# An antibody against a Dictyostelium ABM domain

A glutamate sat on a helix of this target, its negative charge flanked by two phenylalanines. It marked the site for an antibody Fv designed against an ABM domain-containing protein from Dictyostelium, of which we may be seeing just one domain. Every structure and outcome here was predicted by computer, and none was measured.

Here is the target: MSSTQQVNVLAIASCKPEFTQEFIEFFKTIVKESRKEKGMIKYDLNQDSVNPNVFYVCEEYKSMADFEFHKTTPHFLSMVKYVEGKVESLEIKLMKPIE

And here is the starting antibody: VH: QVQLVQSGGEVKKPGASVKVSCKASGYGSQLYAISWVRQAPGQGLEWMGWISLLSGFTNYEQKFQGRVTMTTDTSTGTAYMELRSLTSDDTAVYYCARSFYGGIAVGEGDGDDVWGQGTTVTVSS VL: DIQLTQSPDSLAVSLGERATINCKSSQSVYDDPYGKDLLAWYQQKPGQPPKLLIYWASTRASGVPDRFSGSGSGTDFTLTISSLQAEDVAVYYCQQGNFDSSTFGGGTKVDIK

Here is the predicted structure of the unmutated complex.
């Protein structure tokens, strides 16, 4: 993949039901800090329309290097620590835009 | 808890290549990078590079640029390090280690520093 | 690349006495986003992988005894063992790292006098 090709990411998290409201409040901070990154095009938190404990993070990065840089940030570290023990499953899909 | 299990030791001749595997297990392991670090007998630690388990993105130490290739198999959570054109100077124990990023050392409470057991590579004629 | 120079190369210290190990970097290792110096210390015993002691220059890793402490900032860093124990005989390494690369110091061997 070209170092300048846009990278799209879909993260799918199922949190433990008792942490649903806490998850929303915590991730508002993650969204805010992630959107400040130079290489970030989009970082949006979405809740599943039916299952309130299921969340989708829709992300778009200018390059793969920018996605990997995102994973070096203090807000990413904070998110990694937060999901441990509170999230039942986590899937991450790396995608490329279709022209 | 994340665990790193490496492939067994190898004996190689000069000019050959070696490929060492490092299997990461445990919840959230795809969120971390794997650093490769080697240690020649009686010598210090030498950082070789890192690879993202999720994306396969790599950064190599300049000394190894052109001789090293790091890859991943995301379906098994396995990182690989291949070192080519071996000389006797490449005789070492090769470690994989979980790094938060790019070799940034972070020791979390329940996310302690994680190293593989090491893989001894001996290069001799 | 950032170079790390450790001193001394070896150190002999009596049981219960203070051991001091220095690490100097060729450039600042301070990371603005973290607000931290990205400098770590490791202990390595023969036949074992390294074990993290200190990260972010002064933060003790989980399970590490209180006698280990890190200090310093910018380019000059110190690992202190306040009261050396027999099990502290090892080689100690500093490490710095960022997104692009990482470097280890040359190591300091600590022995009982």
């Amino acid at each position: 993949m070209s170092s300048t090709q846009q990278v799209n990411v879909l993260a799918i998290a199922s949190c433990k039901p008792e942490f649903t409201q806490e998850f929303i409040e915590f991730f508002k901070t993650i969204v805010k800090e992630s959107r400040k990154e130079k290489g970030m095009i989009k970082y949006d938190l979405n809740q599943d329309s039916v299952n309130p404990n299921v969340f989708y993070v829709c992300e778009e990065y200018k390059s793969m290097a920018d996605f990997e840089f995102h994973k070096t940030t203090p807000h990413f570290l904070s998110m990694v620590k937060y999901v441990e023990g509170k999230v039942e499953s986590l899937e991450i899909k790396l995608m490329k835009p279709i022209e | 808890q994340v665990q790193l299990v490496q492939s067994g030791g190898e004996v190689k001749k000069p000019g050959a290549s070696v490929k060492v595997s490092c299997k990461a297990s445990g919840y959230g392991s795809q969120l971390y990078a794997i650093s490769w670090v080697r240690q020649a007998p009686g010598q210090g630690l030498e950082w070789m590079g890192w690879i993202s388990l999720l994306s396969g993105f790599t950064n190599y130490e300049q000394k190894f640029q052109g001789r090293v290739t790091m890859t991943t198999d995301t379906s098994t959570g396995t990182a690989y390090m291949e070192l080519r054109s071996l000389t006797s100077d490449d005789t070492a124990v090769y470690y994989c280690a979980r790094s938060f990023y790019g070799g940034i050392a972070v020791g979390e409470g329940d996310g302690d520093d994680v190293w593989g057991q090491g893989t001894t590579v001996t290069v001799s004629s | 690349d950032i170079q790390l120079t450790q001193s001394p190369d070896s150190l002999a210290v009596s049981l219960g006495e203070r051991a001091t190990i220095n690490c100097k970097s060729s450039q600042s290792v301070y990371d603005d986003p973290y607000g931290k110096d990205l400098l770590a210390w490791y202990q390595q015993k023969p036949g074992q992988p390294p074990k993290l002691l200190i990260y972010w220059a002064s933060t003790r890793a989980s399970g590490v005894p209180d006698r280990f402490s890190g200090s310093g900032s910018g380019t000059d860093f110190t690992l202190t063992i306040s009261s050396l124990q027999a099990e502290d005989v090892a080689v100690y390494y500093c490490q710095q790292g960022n997104f692009d690369s990482s470097t280890f110091g040359g190591g300091t061997k600590v022995d009982i006098k």

I'll write H: and L: for the heavy and light chains and leave target residues unprefixed. Numbering runs sequentially along each chain.

That glutamate was E68. In the starting model, CDR-H2 hydrogen-bonded to it and reached the strand residues I92 and L94. CDR-H1 lay against F76, V80 and L90, while CDR-H3 and the light chain covered the stretch from A65 to L77. Each variant was built on the working design, the best so far, and compared with it.

## Around the E68 helix

We began with H:Y32R/L:F99L. The tyrosine had grazed V80, and the phenylalanine had rested on A65, E68 and F69. The predicted consequence was weakened binding. The arginine only brushed L77 and V80, and the leucine kept just F69. Less coverage of the helix may have mattered, as may a charge beside hydrophobic residues.

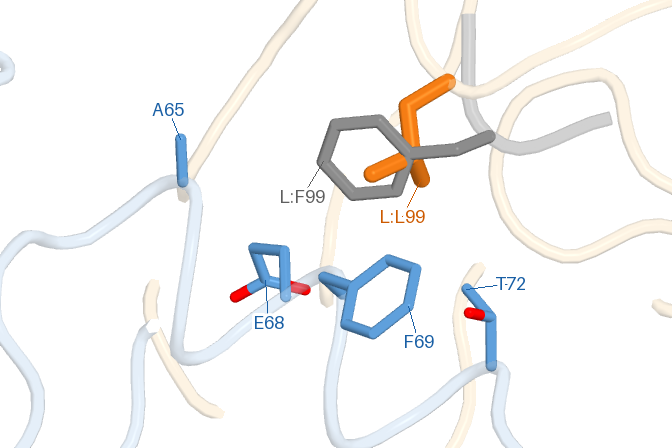
L:F99L near A65, E68, F69 and T72, with the old side chain gray, the new one orange and the target's residues blue. Here and below, any dashes link polar atoms that lie close in one sampled model; the text goes by what most predictions agree on, which may be fewer bonds.

Next came H:S55T/L:Y34N. The serine had touched M64 and hydrogen-bonded to E68, while the tyrosine had lain on T73 and P74 and bonded to the T72 backbone. Checked in silico, this looked like a downgrade. Threonine kept the serine's contacts and added F67, but asparagine lost the backbone bond, and H:L54 left L94. Either loss could have contributed.

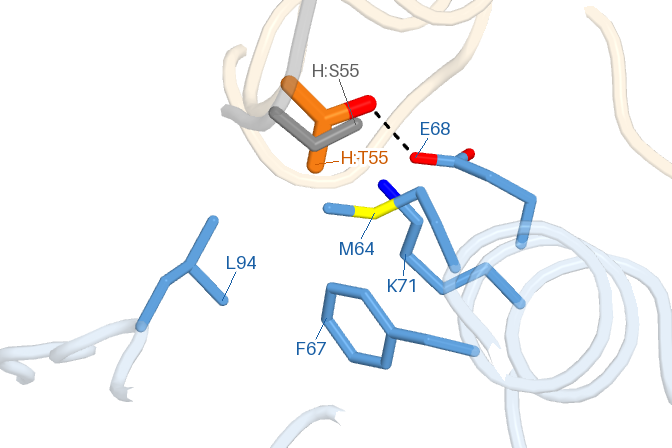
H:S55T with target residues M64, F67, E68, K71 and L94.

In H:F57L/H:Y101F, the original phenylalanine had spanned M64, A65 and E68, and the tyrosine had touched T72. Under these changes, predicted binding was far worse. H:F101 reached E68, F69 and T72, but H:L57 held only M64. Perhaps leucine could not replace a broad ring lying along the helix, though neither change was tested alone.

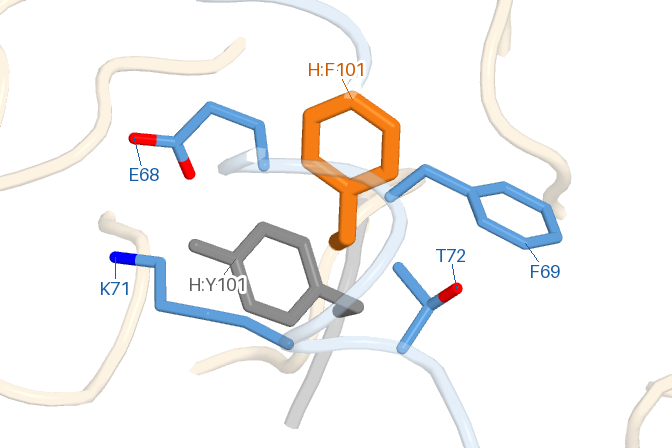
H:Y101F with target residues E68, F69, K71 and T72.

H:S52T altered a serine that hydrogen-bonded to both E68 and K71. The mutant's predicted binding was greatly diminished, and the model found no reliable placement for it. Threonine retains a hydroxyl, so I suspect its branch next to the backbone was the difficulty.

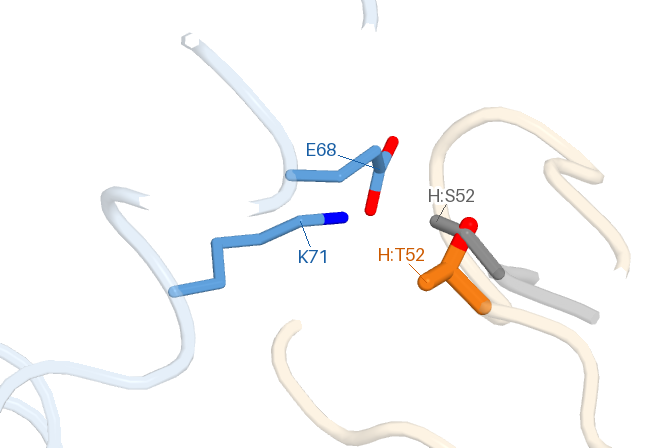
H:S52T with target residues E68 and K71.

H:S55N/H:Y101S replaced the serine on M64 and E68 and the tyrosine on T72. The computed consequence was much weaker binding. Asparagine still bonded to E68, trading M64 for L94, and H:S101 still touched T72. But neighboring H:S52 lost its bond to E68, suggesting a disturbed arrangement around the glutamate.

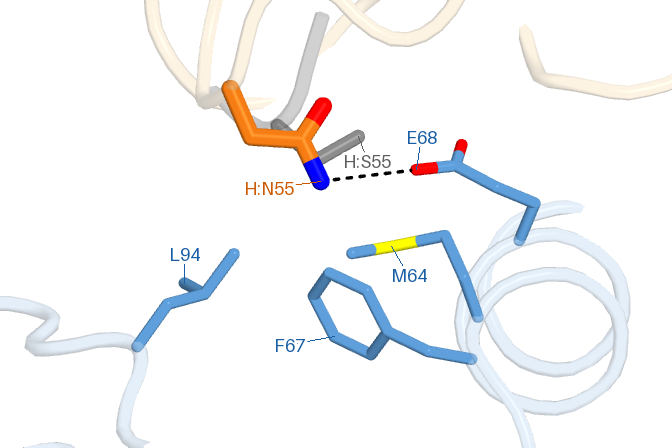
H:S55N with target residues M64, F67, E68 and L94.

H:F57I/L:P33W changed the ring over M64, A65 and E68, along with a proline resting on P74. In silico, it looked like a major downgrade. With no trustworthy pose, we had no contacts to explain why.

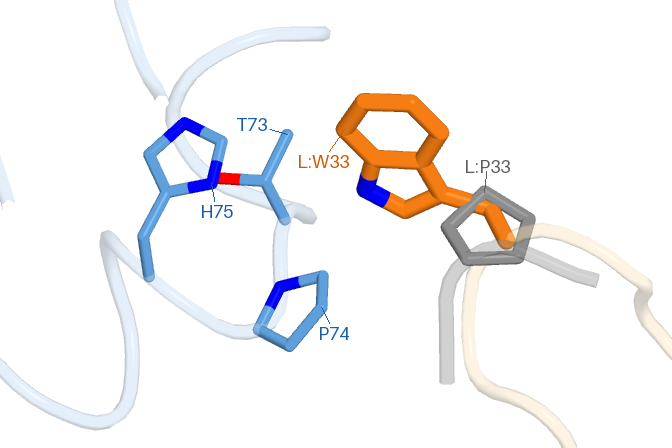
L:P33W, with the variant laid onto the earlier design's pose, beside T73, P74 and H75.

L:F99P took on the ring against A65, E68 and F69 by itself. Under this change, modelled binding was far worse. Proline made no lasting contact with the target. It probably lacked the reach, and its constrained backbone may have reshaped CDR-L3.

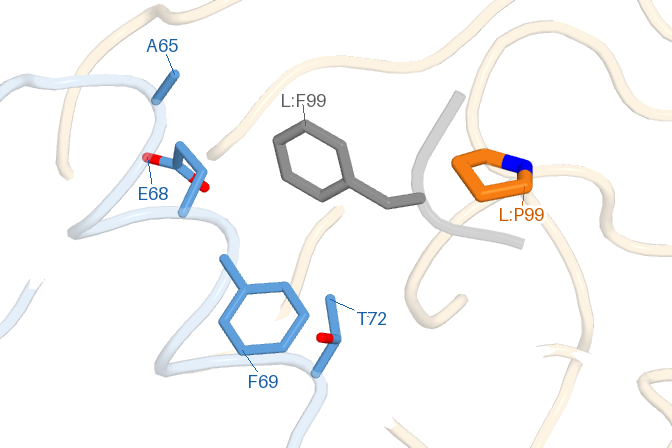
L:F99P with target residues A65, E68, F69 and T72.

## The rim at V83 and E84

H:G28L added a side chain where glycine had made no consistent contact. The mutant's predicted binding was enhanced, and it became the working design. Leucine settled against V83 and E84, while L:F99 exchanged A65 for T72. The likely benefit was extra nonpolar surface buried at the edge of the site.

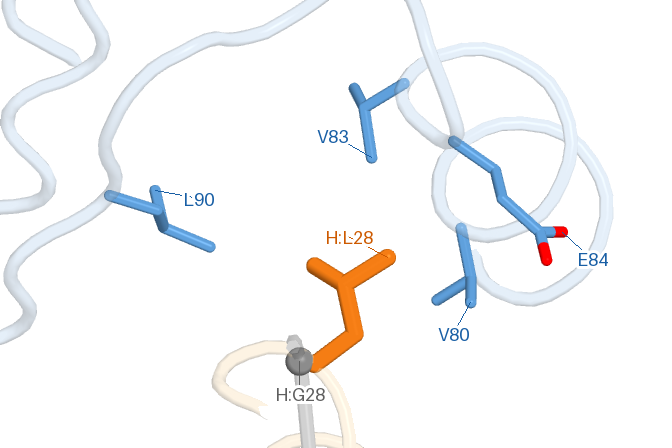
H:G28L with target residues V80, V83, E84 and L90.

## Between the helix and the strands

H:S52L/H:Y101F removed two hydroxyls. The serine had bonded to E68 and K71, and the tyrosine, in this working design, had bonded to K71 and leaned on K71 and T72. The predicted consequence was weaker binding. The pose shifted, leaving H:L52 on M64 and E68 and H:F101 on F69. Depriving the charged pair of these polar partners was a plausible cost.

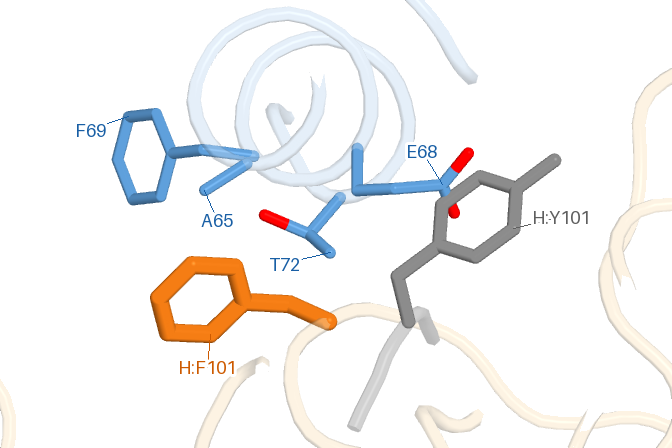
H:Y101F, with the old binder laid onto the new pose, beside A65, E68, F69 and T72.

H:F57M/L:F99W replaced one ring on M64, A65 and E68 and another on E68, F69 and T72. The calculation suggested a downgrade. Both new residues kept the same partners, so the contacts did not explain the result.

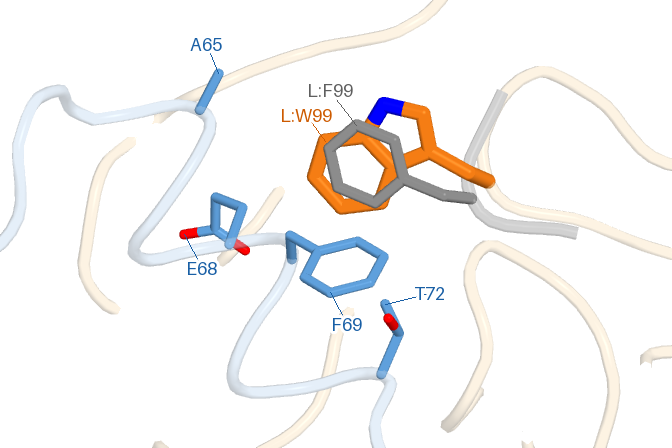
L:F99W with target residues A65, E68, F69 and T72.

H:L54Y changed a leucine nestled among F67, I92 and L94. With tyrosine there, predicted binding was far worse. The ring retained I92 and L94 but lost F67, and H:S55 came away from M64. This hydrophobic patch apparently suited a compact aliphatic group better than a long ring with a polar tip.

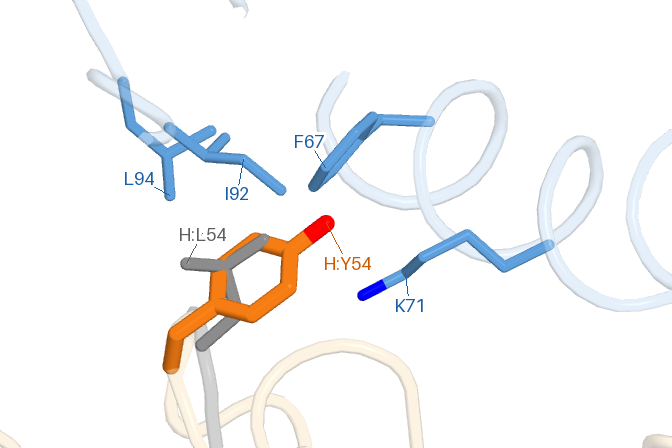
H:L54Y with target residues F67, K71, I92 and L94.

H:S52E put a charge in place of the serine bonded to E68 and K71. The mutant's computed binding was roughly preserved, and we kept the serine. In a shifted pose, the new glutamate formed a salt bridge with K71 but sat close to E68. Attraction and repulsion may have about cancelled.

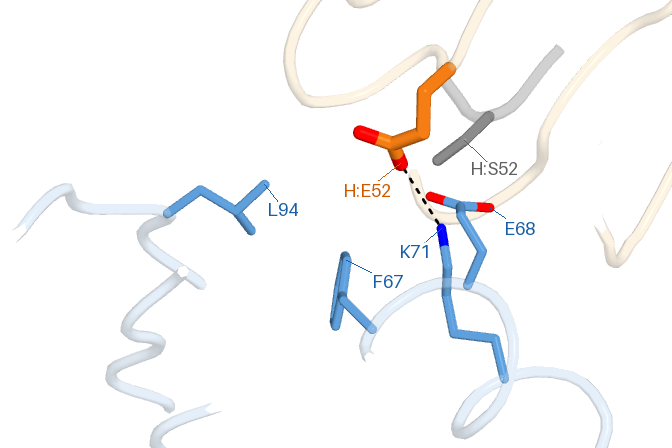
H:S52E with target residues F67, E68, K71 and L94.

H:S55I replaced the other serine bonded to E68, the one touching M64. The modelled consequence was weakened binding. The pose moved, isoleucine met M64 and L94, and both positions 52 and 55 of the heavy chain lost their bonds to E68. Added hydrophobic contact seemingly could not repay that.

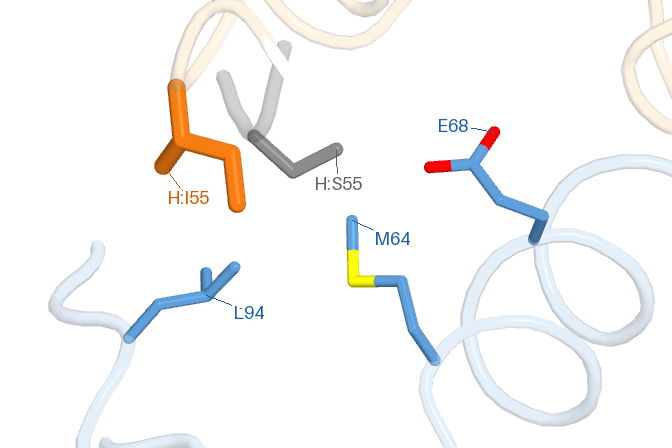
H:S55I with target residues M64, E68 and L94.

## From F76 to L90

H:L31R changed a leucine lying against F76, V80 and L90. Checked computationally, it looked like a severe downgrade, and no dependable pose emerged. Burying a charge among those nonpolar side chains would probably be costly.

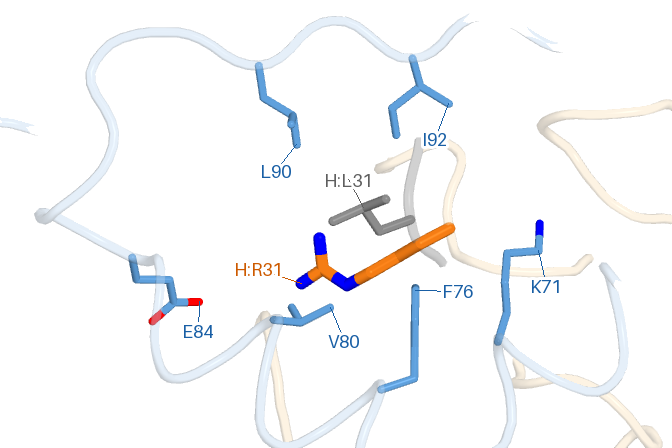
H:L31R with target residues K71, F76, V80, E84, L90 and I92.

H:L28G/H:F100L removed the leucine on V83 and E84 and shrank a ring on T72 and L77. Under this pair, predicted binding was worse. Glycine lost hold of the target, H:L100 kept only L77, and H:Y27 lost a bond to the V87 backbone. Since H:G28L had helped alone, reversing it likely explained at least part of the decline.

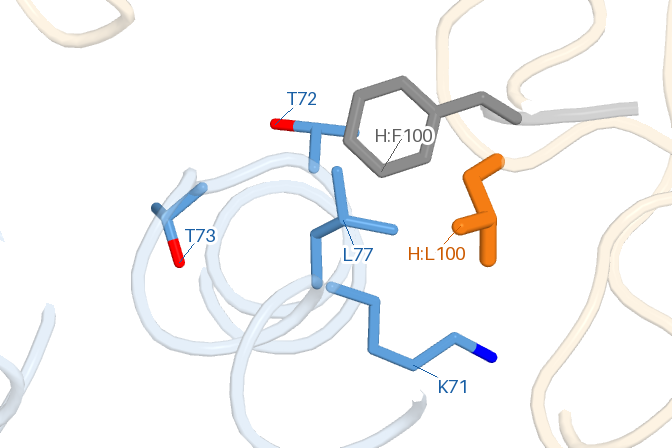
H:F100L with target residues K71, T72, T73 and L77.

## The face around F69 and T72

L:P33L/L:D100Y replaced the proline on P74 and an aspartate with no stable target contact. The mutant's predicted binding was enhanced, so we carried both changes forward. Leucine kept P74 and reached F69, while the tyrosine found no regular partner. That extra hydrophobic contact was the visible candidate, although removing the aspartate's charge might also have helped.

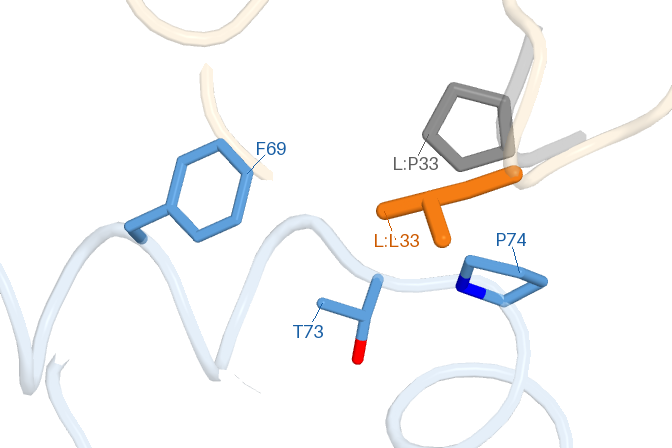
L:P33L with target residues F69, T73 and P74.

H:Y101G/L:F99H replaced the tyrosine on K71 and T72 and the phenylalanine on E68, F69 and T72. The computed consequence was strengthened binding, and this became the working design. Glycine only skimmed T72, but histidine stayed against F69 and T72 and added a hydrogen bond to T72. L:Y100 now reached F69, and H:Y27 bonded to the V83 backbone. A polar ring may have suited this mixed surface, with glycine making room, but we could not separate their contributions.

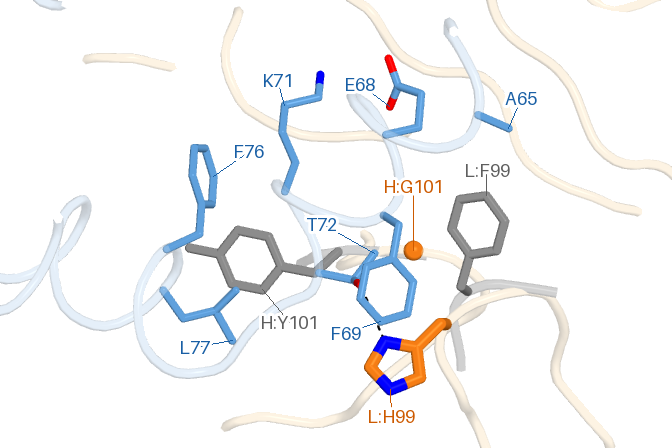
L:F99H and H:Y101G with target residues A65, E68, F69, K71, T72, F76 and L77.

## The patch at L90 and I92

H:L31F enlarged a leucine that now touched F76, L90 and I92. In silico, it looked like a wash, and leucine stayed. The ring added V80, but H:L28 lost a contact with L90 and H:Y27 lost its bond to V83. The patch seemed to accept a larger hydrophobe at some expense to its neighbors.

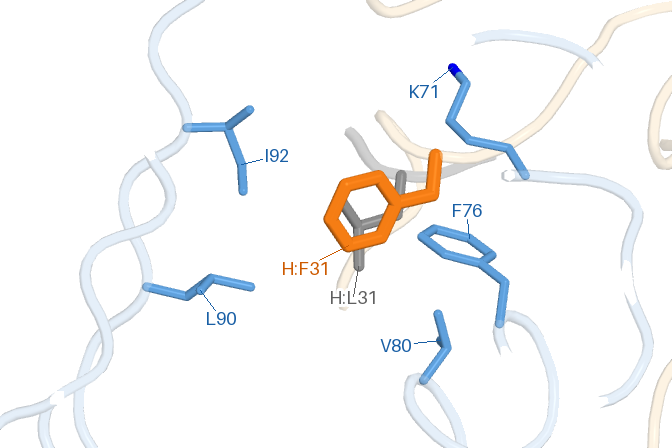
H:L31F with target residues K71, F76, V80, L90 and I92.

## What the target wanted

The best design overall carried H:G28L/H:Y101G/L:P33L/L:F99H/L:D100Y. Its predicted binding was far better than the start's, with a confidently modelled interface.

Here is its sequence: VH: QVQLVQSGGEVKKPGASVKVSCKASGYLSQLYAISWVRQAPGQGLEWMGWISLLSGFTNYEQKFQGRVTMTTDTSTGTAYMELRSLTSDDTAVYYCARSFGGGIAVGEGDGDDVWGQGTTVTVSS VL: DIQLTQSPDSLAVSLGERATINCKSSQSVYDDLYGKDLLAWYQQKPGQPPKLLIYWASTRASGVPDRFSGSGSGTDFTLTISSLQAEDVAVYYCQQGNHYSSTFGGGTKVDIK

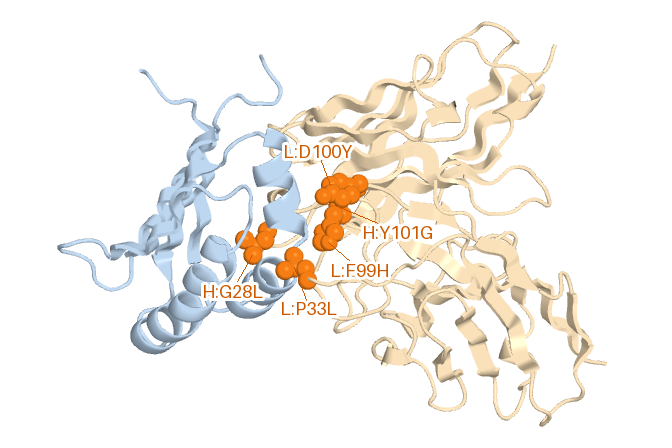
The whole final complex, with the target pale blue, the binder pale orange and side chains that differ from the start as orange spheres.

At E68 and K71, the predictions favored polar partners, with serines at H:52 and H:55. Glutamate was tolerated at H:52, but threonine there fared badly, as did isoleucine at H:55.

Beside them, the predictions favored hydrophobic coverage: leucine at H:54 against F67, I92 and L94, leucine or phenylalanine at H:31 against F76 and L90, and leucine at H:28 on the rim. Phenylalanine at H:57 covered the helix, and every variant replacing it did worse, though always alongside another change. H:F100 and H:V106 covered L77, while H:Y27 and L:Y34 bonded to the target's backbone.

Around F69 and T72, the favored combination was leucine at L:33, histidine at L:99, tyrosine at L:100 and glycine at H:101, all of which arrived in pairs. The clearest things to avoid, by these predictions, were arginine at H:31, threonine at H:52, tyrosine at H:54 and proline at L:99.